User: The target is a DUF1493 domain-containing protein from Enterobacterales, and the binder is an antibody Fv.

Target sequence: MVNQGQDVEKEVFKLVETYNGRSLFSRKRFELRHDTDLNEDFRMAPEDAYELMESYVDKFDINPKTIHFERYFPESFSDPHDPLTIQLLIDSANAGRWLGK

Starting design: VH: QVQLQQSGPRLVRPSQTLSLTCAISGDASIDDENGWSWIRQSPSRGLEWLGRTLYLLRPRNDYAVSVKSRITVNPDTSRNQFTLQLNSVTPEDTALYYCARIKLLRYSAIKNYFDYWGQGTLVTVSS VL: QSALTQPASVSGSPGQSITISCTGTSSDVEYFNYVNWYQQHPDKAPKVLLYEVSKRPSGVSSRFSGSKSGNTASLTISGLQAEDQADYHCSSALNRYTQVFGGGTKLTVL

Structure prediction before any mutation:
Amino acid sequence: MVNQGQDVEKEVFKLVETYNGRSLFSRKRFELRHDTDLNEDFRMAPEDAYELMESYVDKFDINPKTIHFERYFPESFSDPHDPLTIQLLIDSANAGRWLGK
Amino acid sequence: QVQLQQSGPRLVRPSQTLSLTCAISGDASIDDENGWSWIRQSPSRGLEWLGRTLYLLRPRNDYAVSVKSRITVNPDTSRNQFTLQLNSVTPEDTALYYCARIKLLRYSAIKNYFDYWGQGTLVTVSS
Amino acid sequence: QSALTQPASVSGSPGQSITISCTGTSSDVEYFNYVNWYQQHPDKAPKVLLYEVSKRPSGVSSRFSGSKSGNTASLTISGLQAEDQADYHCSSALNRYTQVFGGGTKLTVL
Repeated sequence: MVNQGQDVEKEVFKLVETYNGRSLFSRKRFELRHDTDLNEDFRMAPEDAYELMESYVDKFDINPKTIHFERYFPESFSDPHDPLTIQLLIDSANAGRWLGK
Repeated sequence: QVQLQQSGPRLVRPSQTLSLTCAISGDASIDDENGWSWIRQSPSRGLEWLGRTLYLLRPRNDYAVSVKSRITVNPDTSRNQFTLQLNSVTPEDTALYYCARIKLLRYSAIKNYFDYWGQGTLVTVSS
Repeated sequence: QSALTQPASVSGSPGQSITISCTGTSSDVEYFNYVNWYQQHPDKAPKVLLYEVSKRPSGVSSRFSGSKSGNTASLTISGLQAEDQADYHCSSALNRYTQVFGGGTKLTVL
């Protein structure tokens, strides 16, 4: 994974883009940015975010047991979540380990 | 070194529930980073994958479409085992049933293989 | 009818090489990069020979090799021995949620 900073960035955006524009009523694309929170901003359904994160850990060889998914997408109607940003995905992939909480 | 030891009835009547248990011993536990599967074999169908329980980012169960409405696979961490329940059986469910461990490659539900198998339990569904 | 098609039987003489094919019926070749092969002797559970098309677990003879082209994977057994007489099964994912086995191939060593 040498030099792979730009390759990683492109691959992470490409992965998230596969979930863009999925609305039955709108083809309007969300403008993805490094600081986009996949929960609060992009509003991914939890099942879609789970699928995305499975693909992500597979692609970048990150141990999924170090990721507490419920911290970013809580199951219950309970309160705050940590941000799951595209930048966090990029930084963790470049580090070869999960950098979030 | 891992051993998978199967137990359960060998004769089940039609319309009843087939229940099998797979006990895990050796250098493995049900809650480690592996997956756990049930597979059956008959002369007419060969090997047939039935379902699995996995833990990646969260626990999940996946089932073959052909049995999805009737099957449940349950992990039991307290007993270090997992079970198969197949409801409403018919004579076509007669088969040699295996449990198997799924070795996950690079933490993937897709990139995997069955590295340890139980001894097999021949289950006959008959009146 | 399995989603993975294997020949029902193949045969060879000791010392020869034989090849067993496993062909998917789907055009989705992404999952076909993860074909596995299992050997099964009579009255025994299957034993993995190859994973991810061509990788061998520890303890499996280098006489067993694998390849793929398009949606066809191949198991090649070189230097055929009497002990190689067994059933051989391929498997792969159909999608992120399900696995399948091929119909199996009976190898007879003449």

How does this design sit on the target?

Advisor: Every structure and binding outcome here is computed, not measured. Numbering runs sequentially along each chain. Binder residues are marked heavy or light, and unmarked residues belong to the target.

In CDR-H2, heavy Leu57 nestles among Tyr50, Met53, Glu54, Pro64 and Ile67. Around it, salt bridges join heavy Arg58 to Glu47, heavy Arg60 to Glu54, heavy Lys111 to Asp58 and light Arg96 to Glu51. Heavy Tyr107 lies along the target loop from Ile62 to Pro64, while CDR-H1 hydrogen-bonds to Lys65.

User: What does heavy P59W do in the first round?

Advisor: Heavy Pro59, in CDR-H2, has no lasting contact with the target. The substitution is predicted to strengthen binding, so this design becomes the incumbent, the best so far and the basis for further changes. The tryptophan makes no lasting contact either, and heavy Arg58 loses a backbone hydrogen bond to Tyr50, so the contacts don't explain the gain.

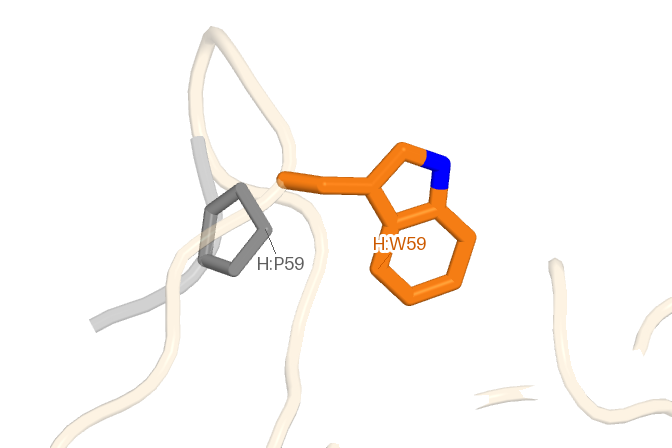
Heavy P59W, old side chain gray and new orange, with no target residue (blue in close-ups) near enough to draw. Here and below, any dashes link polar atoms that lie close in one sampled model; only those that persist from model to model count as bonds in the text.

User: What about heavy E33F, L57F and A109P together?

Advisor: Heavy Glu33 in CDR-H1 has no stable partner, and heavy Ala109 in CDR-H3 only grazes Glu54. Heavy Leu57 occupies its pocket, its backbone now hydrogen-bonded to that of Phe69. Predicted binding is much weaker. Heavy Phe57 adds contact with Val57 and Phe69 but loses the backbone bond, a possible cause, while the other new residues only brush the target.

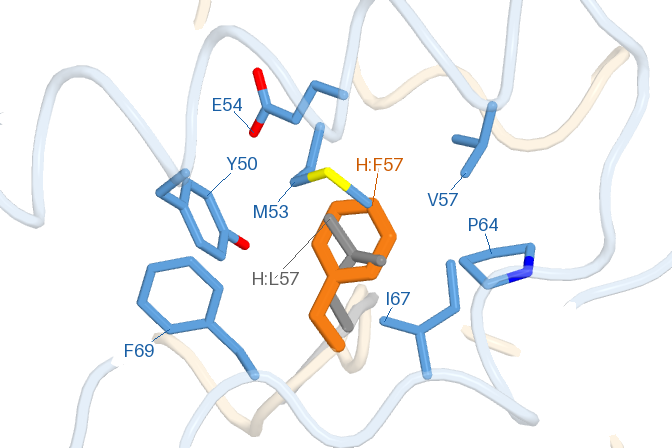
Heavy L57F among target Tyr50, Met53, Val57, Pro64 and Phe69.

User: And heavy L57F alone?

Advisor: Replacing just that pocket leucine gives a poorer predicted binder. The ring reaches Val57, but the backbone bond to Phe69 again disappears. The added packing apparently fails to make up for it.

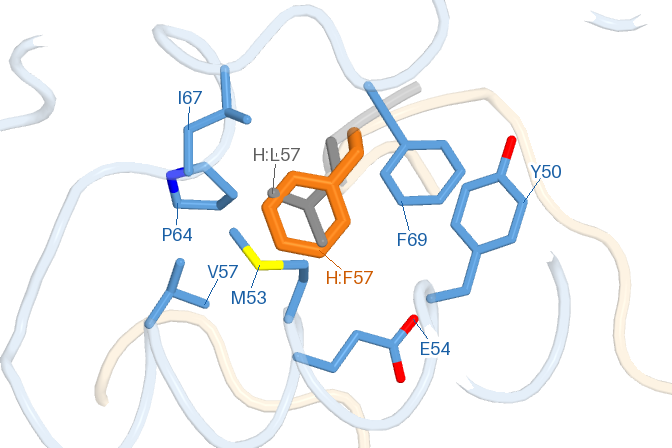
Heavy L57F with target Tyr50, Val57, Ile67 and Phe69.

User: Suppose heavy E33F and L57F come with heavy L54K.

Advisor: Heavy Leu54 in CDR-H2, like heavy Glu33, has no regular partner, while heavy Leu57 holds the pocket. The modelled interface improves greatly, and all three substitutions enter the incumbent.

Heavy Lys54 forms a salt bridge with Glu54, heavy Phe33 rests against Pro64 and Lys65, and heavy Phe57 fills the pocket with the Phe69 backbone bond intact. Heavy Arg60 switches from Glu54 to Glu47, which heavy Arg58 releases, and heavy Arg106 pairs with Asp58. The contrast with the second round suggests that a positive charge facing Glu54 helps seat the loop, though the lysine is not tested alone.

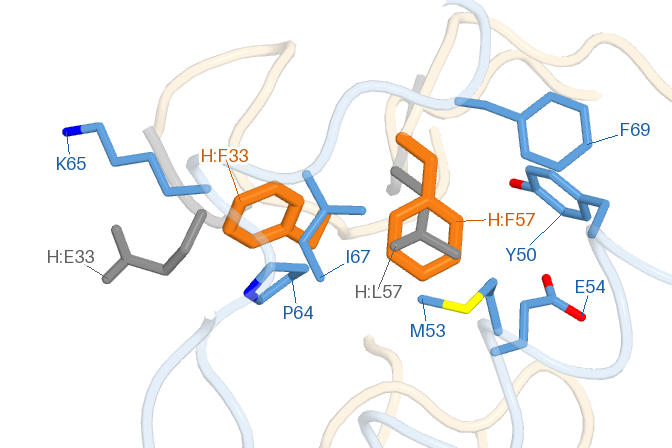
Heavy L57F and E33F with target Tyr50, Glu54, Pro64, Lys65 and Phe69.

User: How does heavy F57W fare?

Advisor: Heavy Phe57 touches Tyr50, Met53, Glu54, Val57, Pro64, Ile67 and Phe69. With tryptophan the design is less likely to bind, by the model. The indole keeps those neighbours, and new hydrogen bonds reach the backbone of Pro64 and Ile67, but the Phe69 bond goes. So do the links from heavy Tyr55 to His68 and heavy Arg106 to Asp58, suggesting that the larger ring shifts the binder.

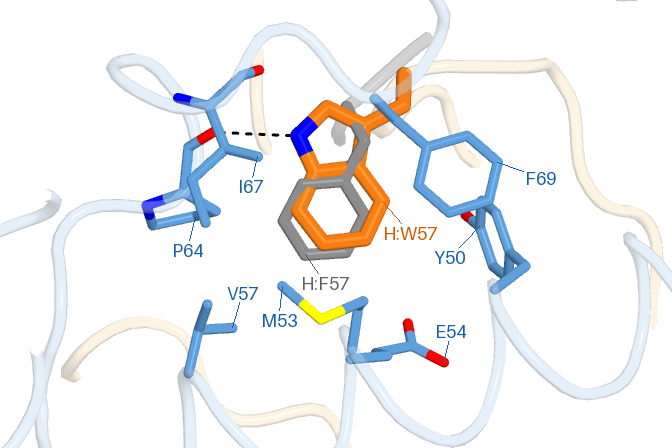
Heavy F57W among target Tyr50, Met53, Pro64, Ile67 and Phe69.

User: What happens next door, with heavy R58L?

Advisor: Heavy Arg58 lies against Tyr50 and Phe69. The change is predicted to weaken binding. Leucine keeps both contacts, but light Tyr97 lets go of Glu54. Losing a positive charge near this acidic surface may matter, although the arginine has no salt bridge in the incumbent.

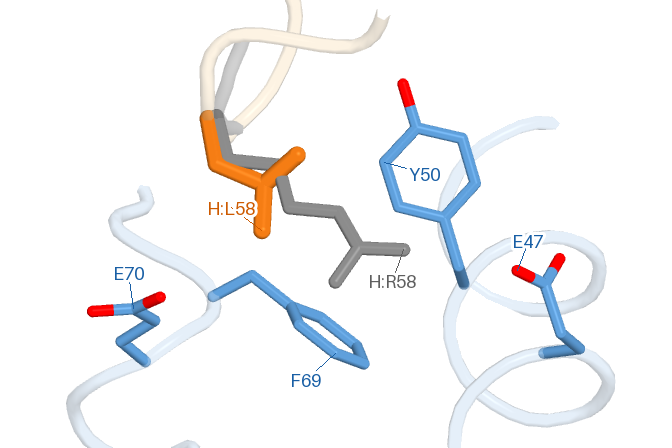
Heavy R58L beside target Glu47, Tyr50, Phe69 and Glu70.

User: And light Y97G?

Advisor: Light Tyr97, in CDR-L3, leans on Tyr50 and Glu54 and hydrogen-bonds to the latter. The modelled interface deteriorates. Glycine has no side chain to replace those contacts, and new ones from heavy Leu56 to Glu54 and heavy Tyr107 to Asp58 seem not to compensate.

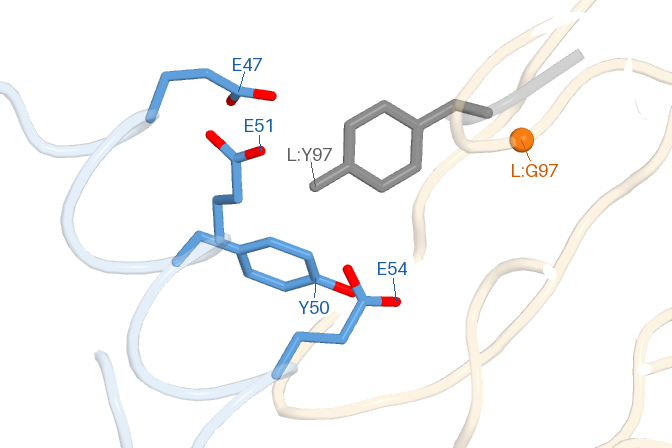
Light Y97G near target Glu47, Tyr50, Glu51 and Glu54.

User: What if heavy F33E and F57L are combined with light Y97R?

Advisor: Heavy Phe33 covers Pro64 and Lys65, heavy Phe57 fills the pocket, and light Tyr97 meets Tyr50 and Glu54. The result is a far poorer predicted binder. Heavy Glu33 gains a salt bridge to Lys65 but leaves Pro64. Heavy Leu57 loses Glu54, Val57 and Phe69, including the backbone bond, and light Arg97 finds no lasting partner. The combined losses probably outweigh the new charge pair.

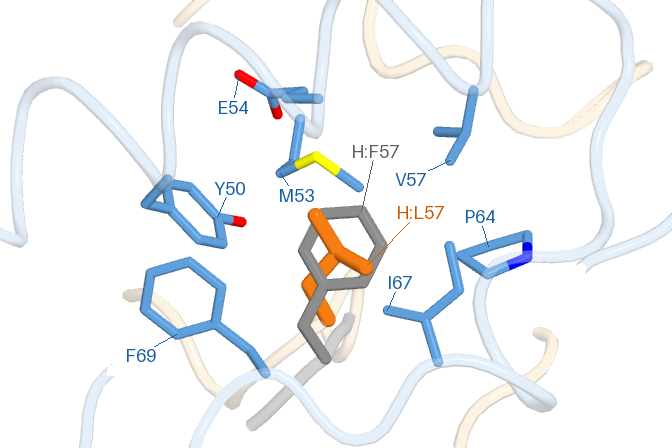
Heavy F57L among target Tyr50, Met53, Glu54, Val57 and Phe69.

User: How about heavy L56I with heavy Y107M?

Advisor: Heavy Leu56 touches Pro64 and makes a backbone hydrogen bond to Tyr50, while heavy Tyr107 in CDR-H3 covers Val57 and Pro64. By the model, this variant is far less likely to bind. Its placement is too uncertain to read contacts from. Branching near the backbone or loss of the ring could disturb the fit around Pro64, but that is conjecture.

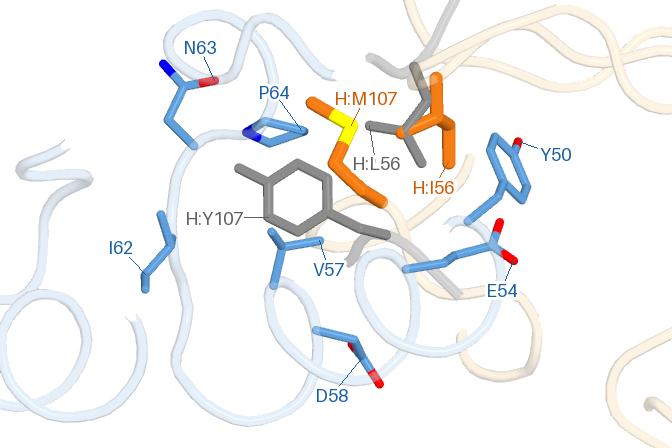
Heavy Y107M and L56I with target Tyr50, Glu54, Val57 and Pro64.

User: What do heavy K54A and R106K do?

Advisor: Heavy Lys54 pairs with Glu54, and heavy Arg106 in CDR-H3 holds both the side chain and backbone of Asp58. Predicted binding is weaker. Heavy Ala54 no longer reaches the target, and heavy Lys106 keeps the backbone bond without the salt bridge. Heavy Tyr55 also loses His68. Either missing charge pair could be responsible.

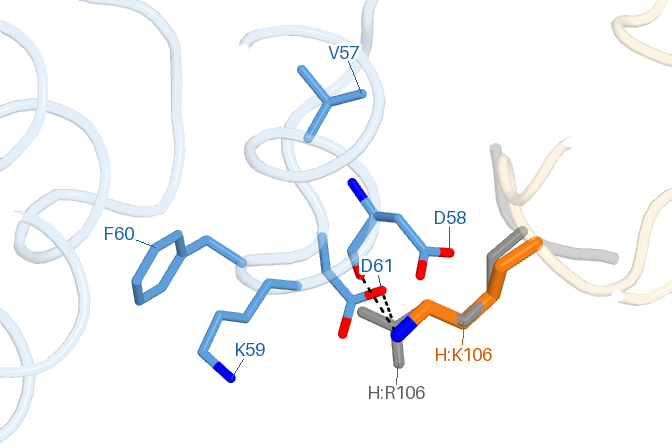
Heavy R106K beside target Val57, Asp58, Lys59 and Asp61.

User: And a round with heavy Y55F, heavy R106E and light Y97W?

Advisor: Heavy Tyr55 in CDR-H2 hydrogen-bonds to His68, heavy Arg106 grips Asp58, and light Tyr97 contacts Tyr50 and Glu54. Together the substitutions are predicted to weaken binding sharply. No reliable arrangement of the complex emerges. Removing both tyrosine hydroxyls and putting a negative charge near Asp58 are plausible causes that cannot be separated here.

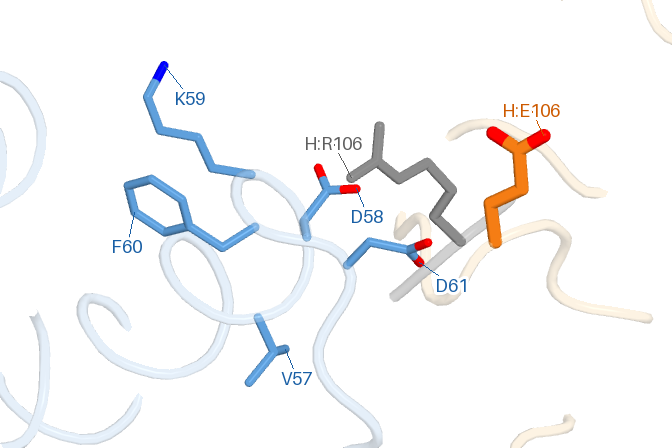
Heavy R106E beside target Asp58, Lys59, Phe60 and Asp61.

User: What about heavy K54Y with heavy Y55Q?

Advisor: These replace the residues bonded to Glu54 and His68, respectively. The modelled interface deteriorates severely. Heavy Tyr54 only skims Glu54, and heavy Gln55 holds nothing consistently. The backbone bonds from heavy Leu56 to Tyr50 and heavy Phe57 to Phe69 also vanish, so CDR-H2 appears to lose its seating, despite a regained salt bridge from heavy Lys111 to Asp58.

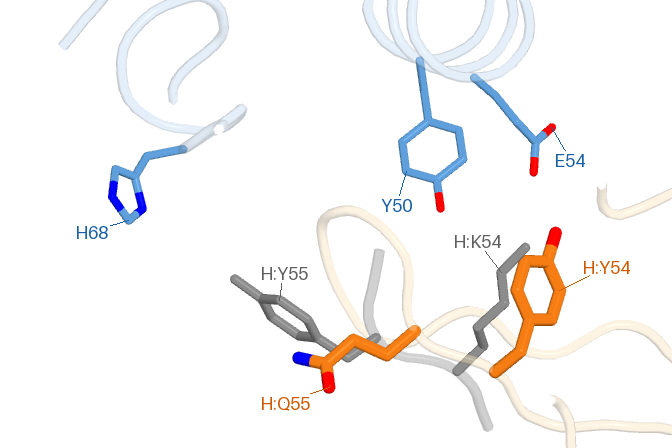
Heavy K54Y and Y55Q with target Tyr50, Glu54 and His68.

User: What does heavy Y55L do by itself?

Advisor: Heavy Tyr55 has just its hydrogen bond to His68. With leucine, predicted binding is much weaker. The new side chain makes no persistent contact, and the same backbone bonds to Tyr50 and Phe69 disappear. Since this substitution stands alone, it suggests that the tyrosine helps position the neighbouring stretch of loop.

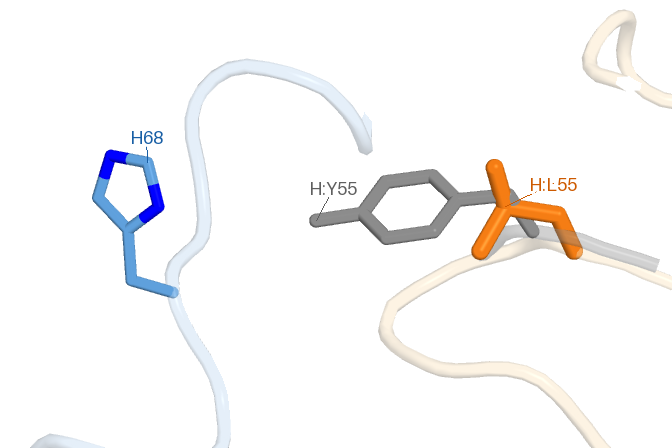
Heavy Y55L beside target His68.

User: And heavy Y55G with light Y97N?

Advisor: The heavy tyrosine bonds to His68, and the light one meets Tyr50 and Glu54. This design is a much poorer predicted binder. Neither replacement engages the target, heavy Leu56 and Phe57 lose their backbone bonds, and heavy Arg106 loses its salt bridge. The pattern resembles heavy Y55L, though both substitutions may contribute.

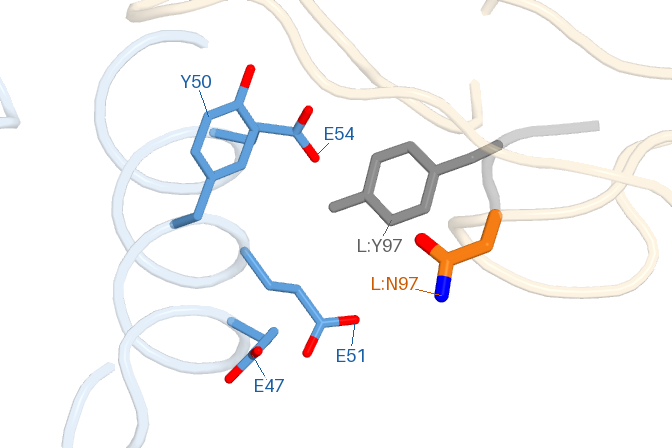
Light Y97N near target Glu47, Tyr50, Glu51 and Glu54.

User: How do heavy Y107P and light Y31D fare?

Advisor: Heavy Tyr107 rests on Val57 and Pro64, while light Tyr31 in CDR-L1 has no consistent contact. The pair makes the design far less likely to bind, by the model. Heavy Pro107 touches Val57 and Asp58 but not Pro64, light Asp31 stays unengaged, and heavy Tyr55 loses His68. Lost aromatic packing may be the cause, or added negative charge against an acidic target.

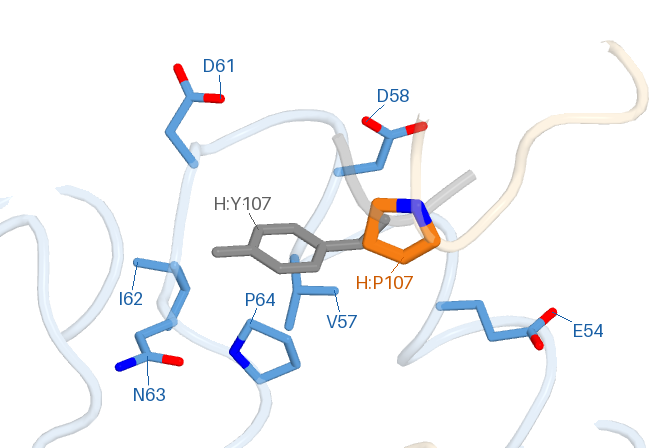
Heavy Y107P with target Val57, Asp58, Ile62 and Pro64.

User: What about heavy F57M with heavy A109P?

Advisor: Heavy Phe57 fills the pocket and bonds to the Phe69 backbone, while heavy Ala109 grazes Glu54. Predicted binding is stronger, and both substitutions join the incumbent. Heavy Met57 gives up packing against Phe69 but keeps the backbone bond and the other pocket contacts. Heavy Pro109 still only grazes Glu54, while heavy Tyr107 gains a backbone hydrogen bond to Asp58 and light Arg96 bonds to the backbone of Glu51. Flexible methionine may fit the pocket more easily, or proline may steady CDR-H3; neither is isolated.

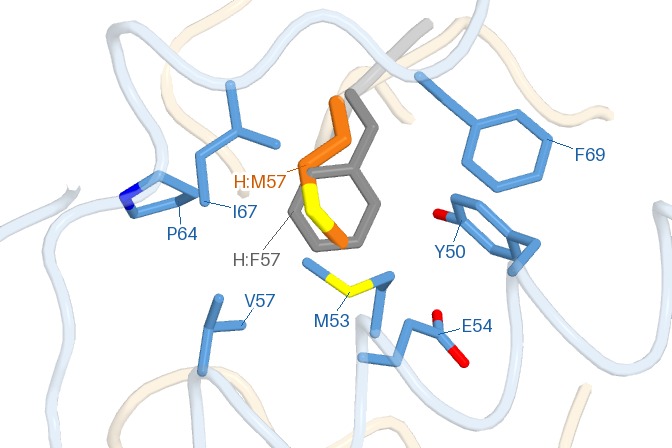
Heavy F57M among target Tyr50, Met53, Val57, Pro64, Ile67 and Phe69.

User: Which design is best overall?

Advisor: This incumbent, which differs from the start by heavy E33F, L54K, L57M, P59W and A109P. It is a far better predicted binder than the starting design, and its interface is modelled with confidence.

Final design: VH: QVQLQQSGPRLVRPSQTLSLTCAISGDASIDDFNGWSWIRQSPSRGLEWLGRTKYLMRWRNDYAVSVKSRITVNPDTSRNQFTLQLNSVTPEDTALYYCARIKLLRYSPIKNYFDYWGQGTLVTVSS VL: QSALTQPASVSGSPGQSITISCTGTSSDVEYFNYVNWYQQHPDKAPKVLLYEVSKRPSGVSSRFSGSKSGNTASLTISGLQAEDQADYHCSSALNRYTQVFGGGTKLTVL

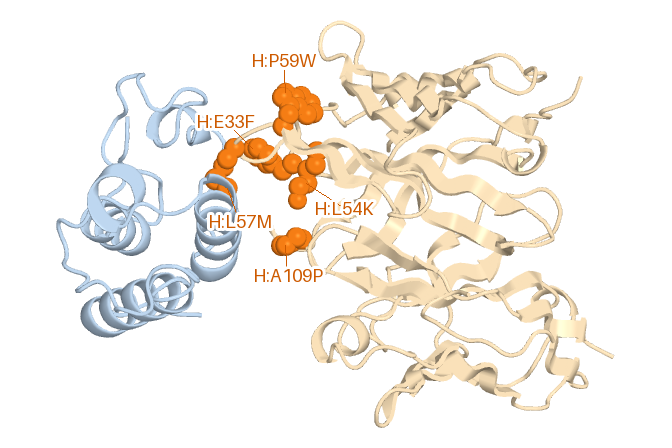
The final complex, target pale blue and binder pale orange, with side chains that differ from the start as orange spheres.

User: So what does this target want from a binder?

Advisor: The predictions favor a hydrophobic side chain at heavy position 57 that fits among Tyr50, Met53, Val57, Pro64 and Ile67 while preserving the backbone bond to Phe69. Methionine serves in the best design, phenylalanine depends on its neighbours, and tryptophan seems too large. They also favor tyrosine at heavy 55 for His68 and at light 97 for Glu54. Heavy Phe33, Leu56 and Tyr107 cover Pro64, although the evidence for these comes only from combined substitutions.

Along the target's acidic helix, the predictions favor long, positive side chains: heavy Lys54 and light Arg96 at Glu54, heavy Arg58 and Arg60 at Glu47, and heavy Arg106 at Asp58. They argue against removing or reversing such charges, replacing the contacting tyrosines, or gaining pocket contacts at the cost of the CDR-H2 backbone bonds.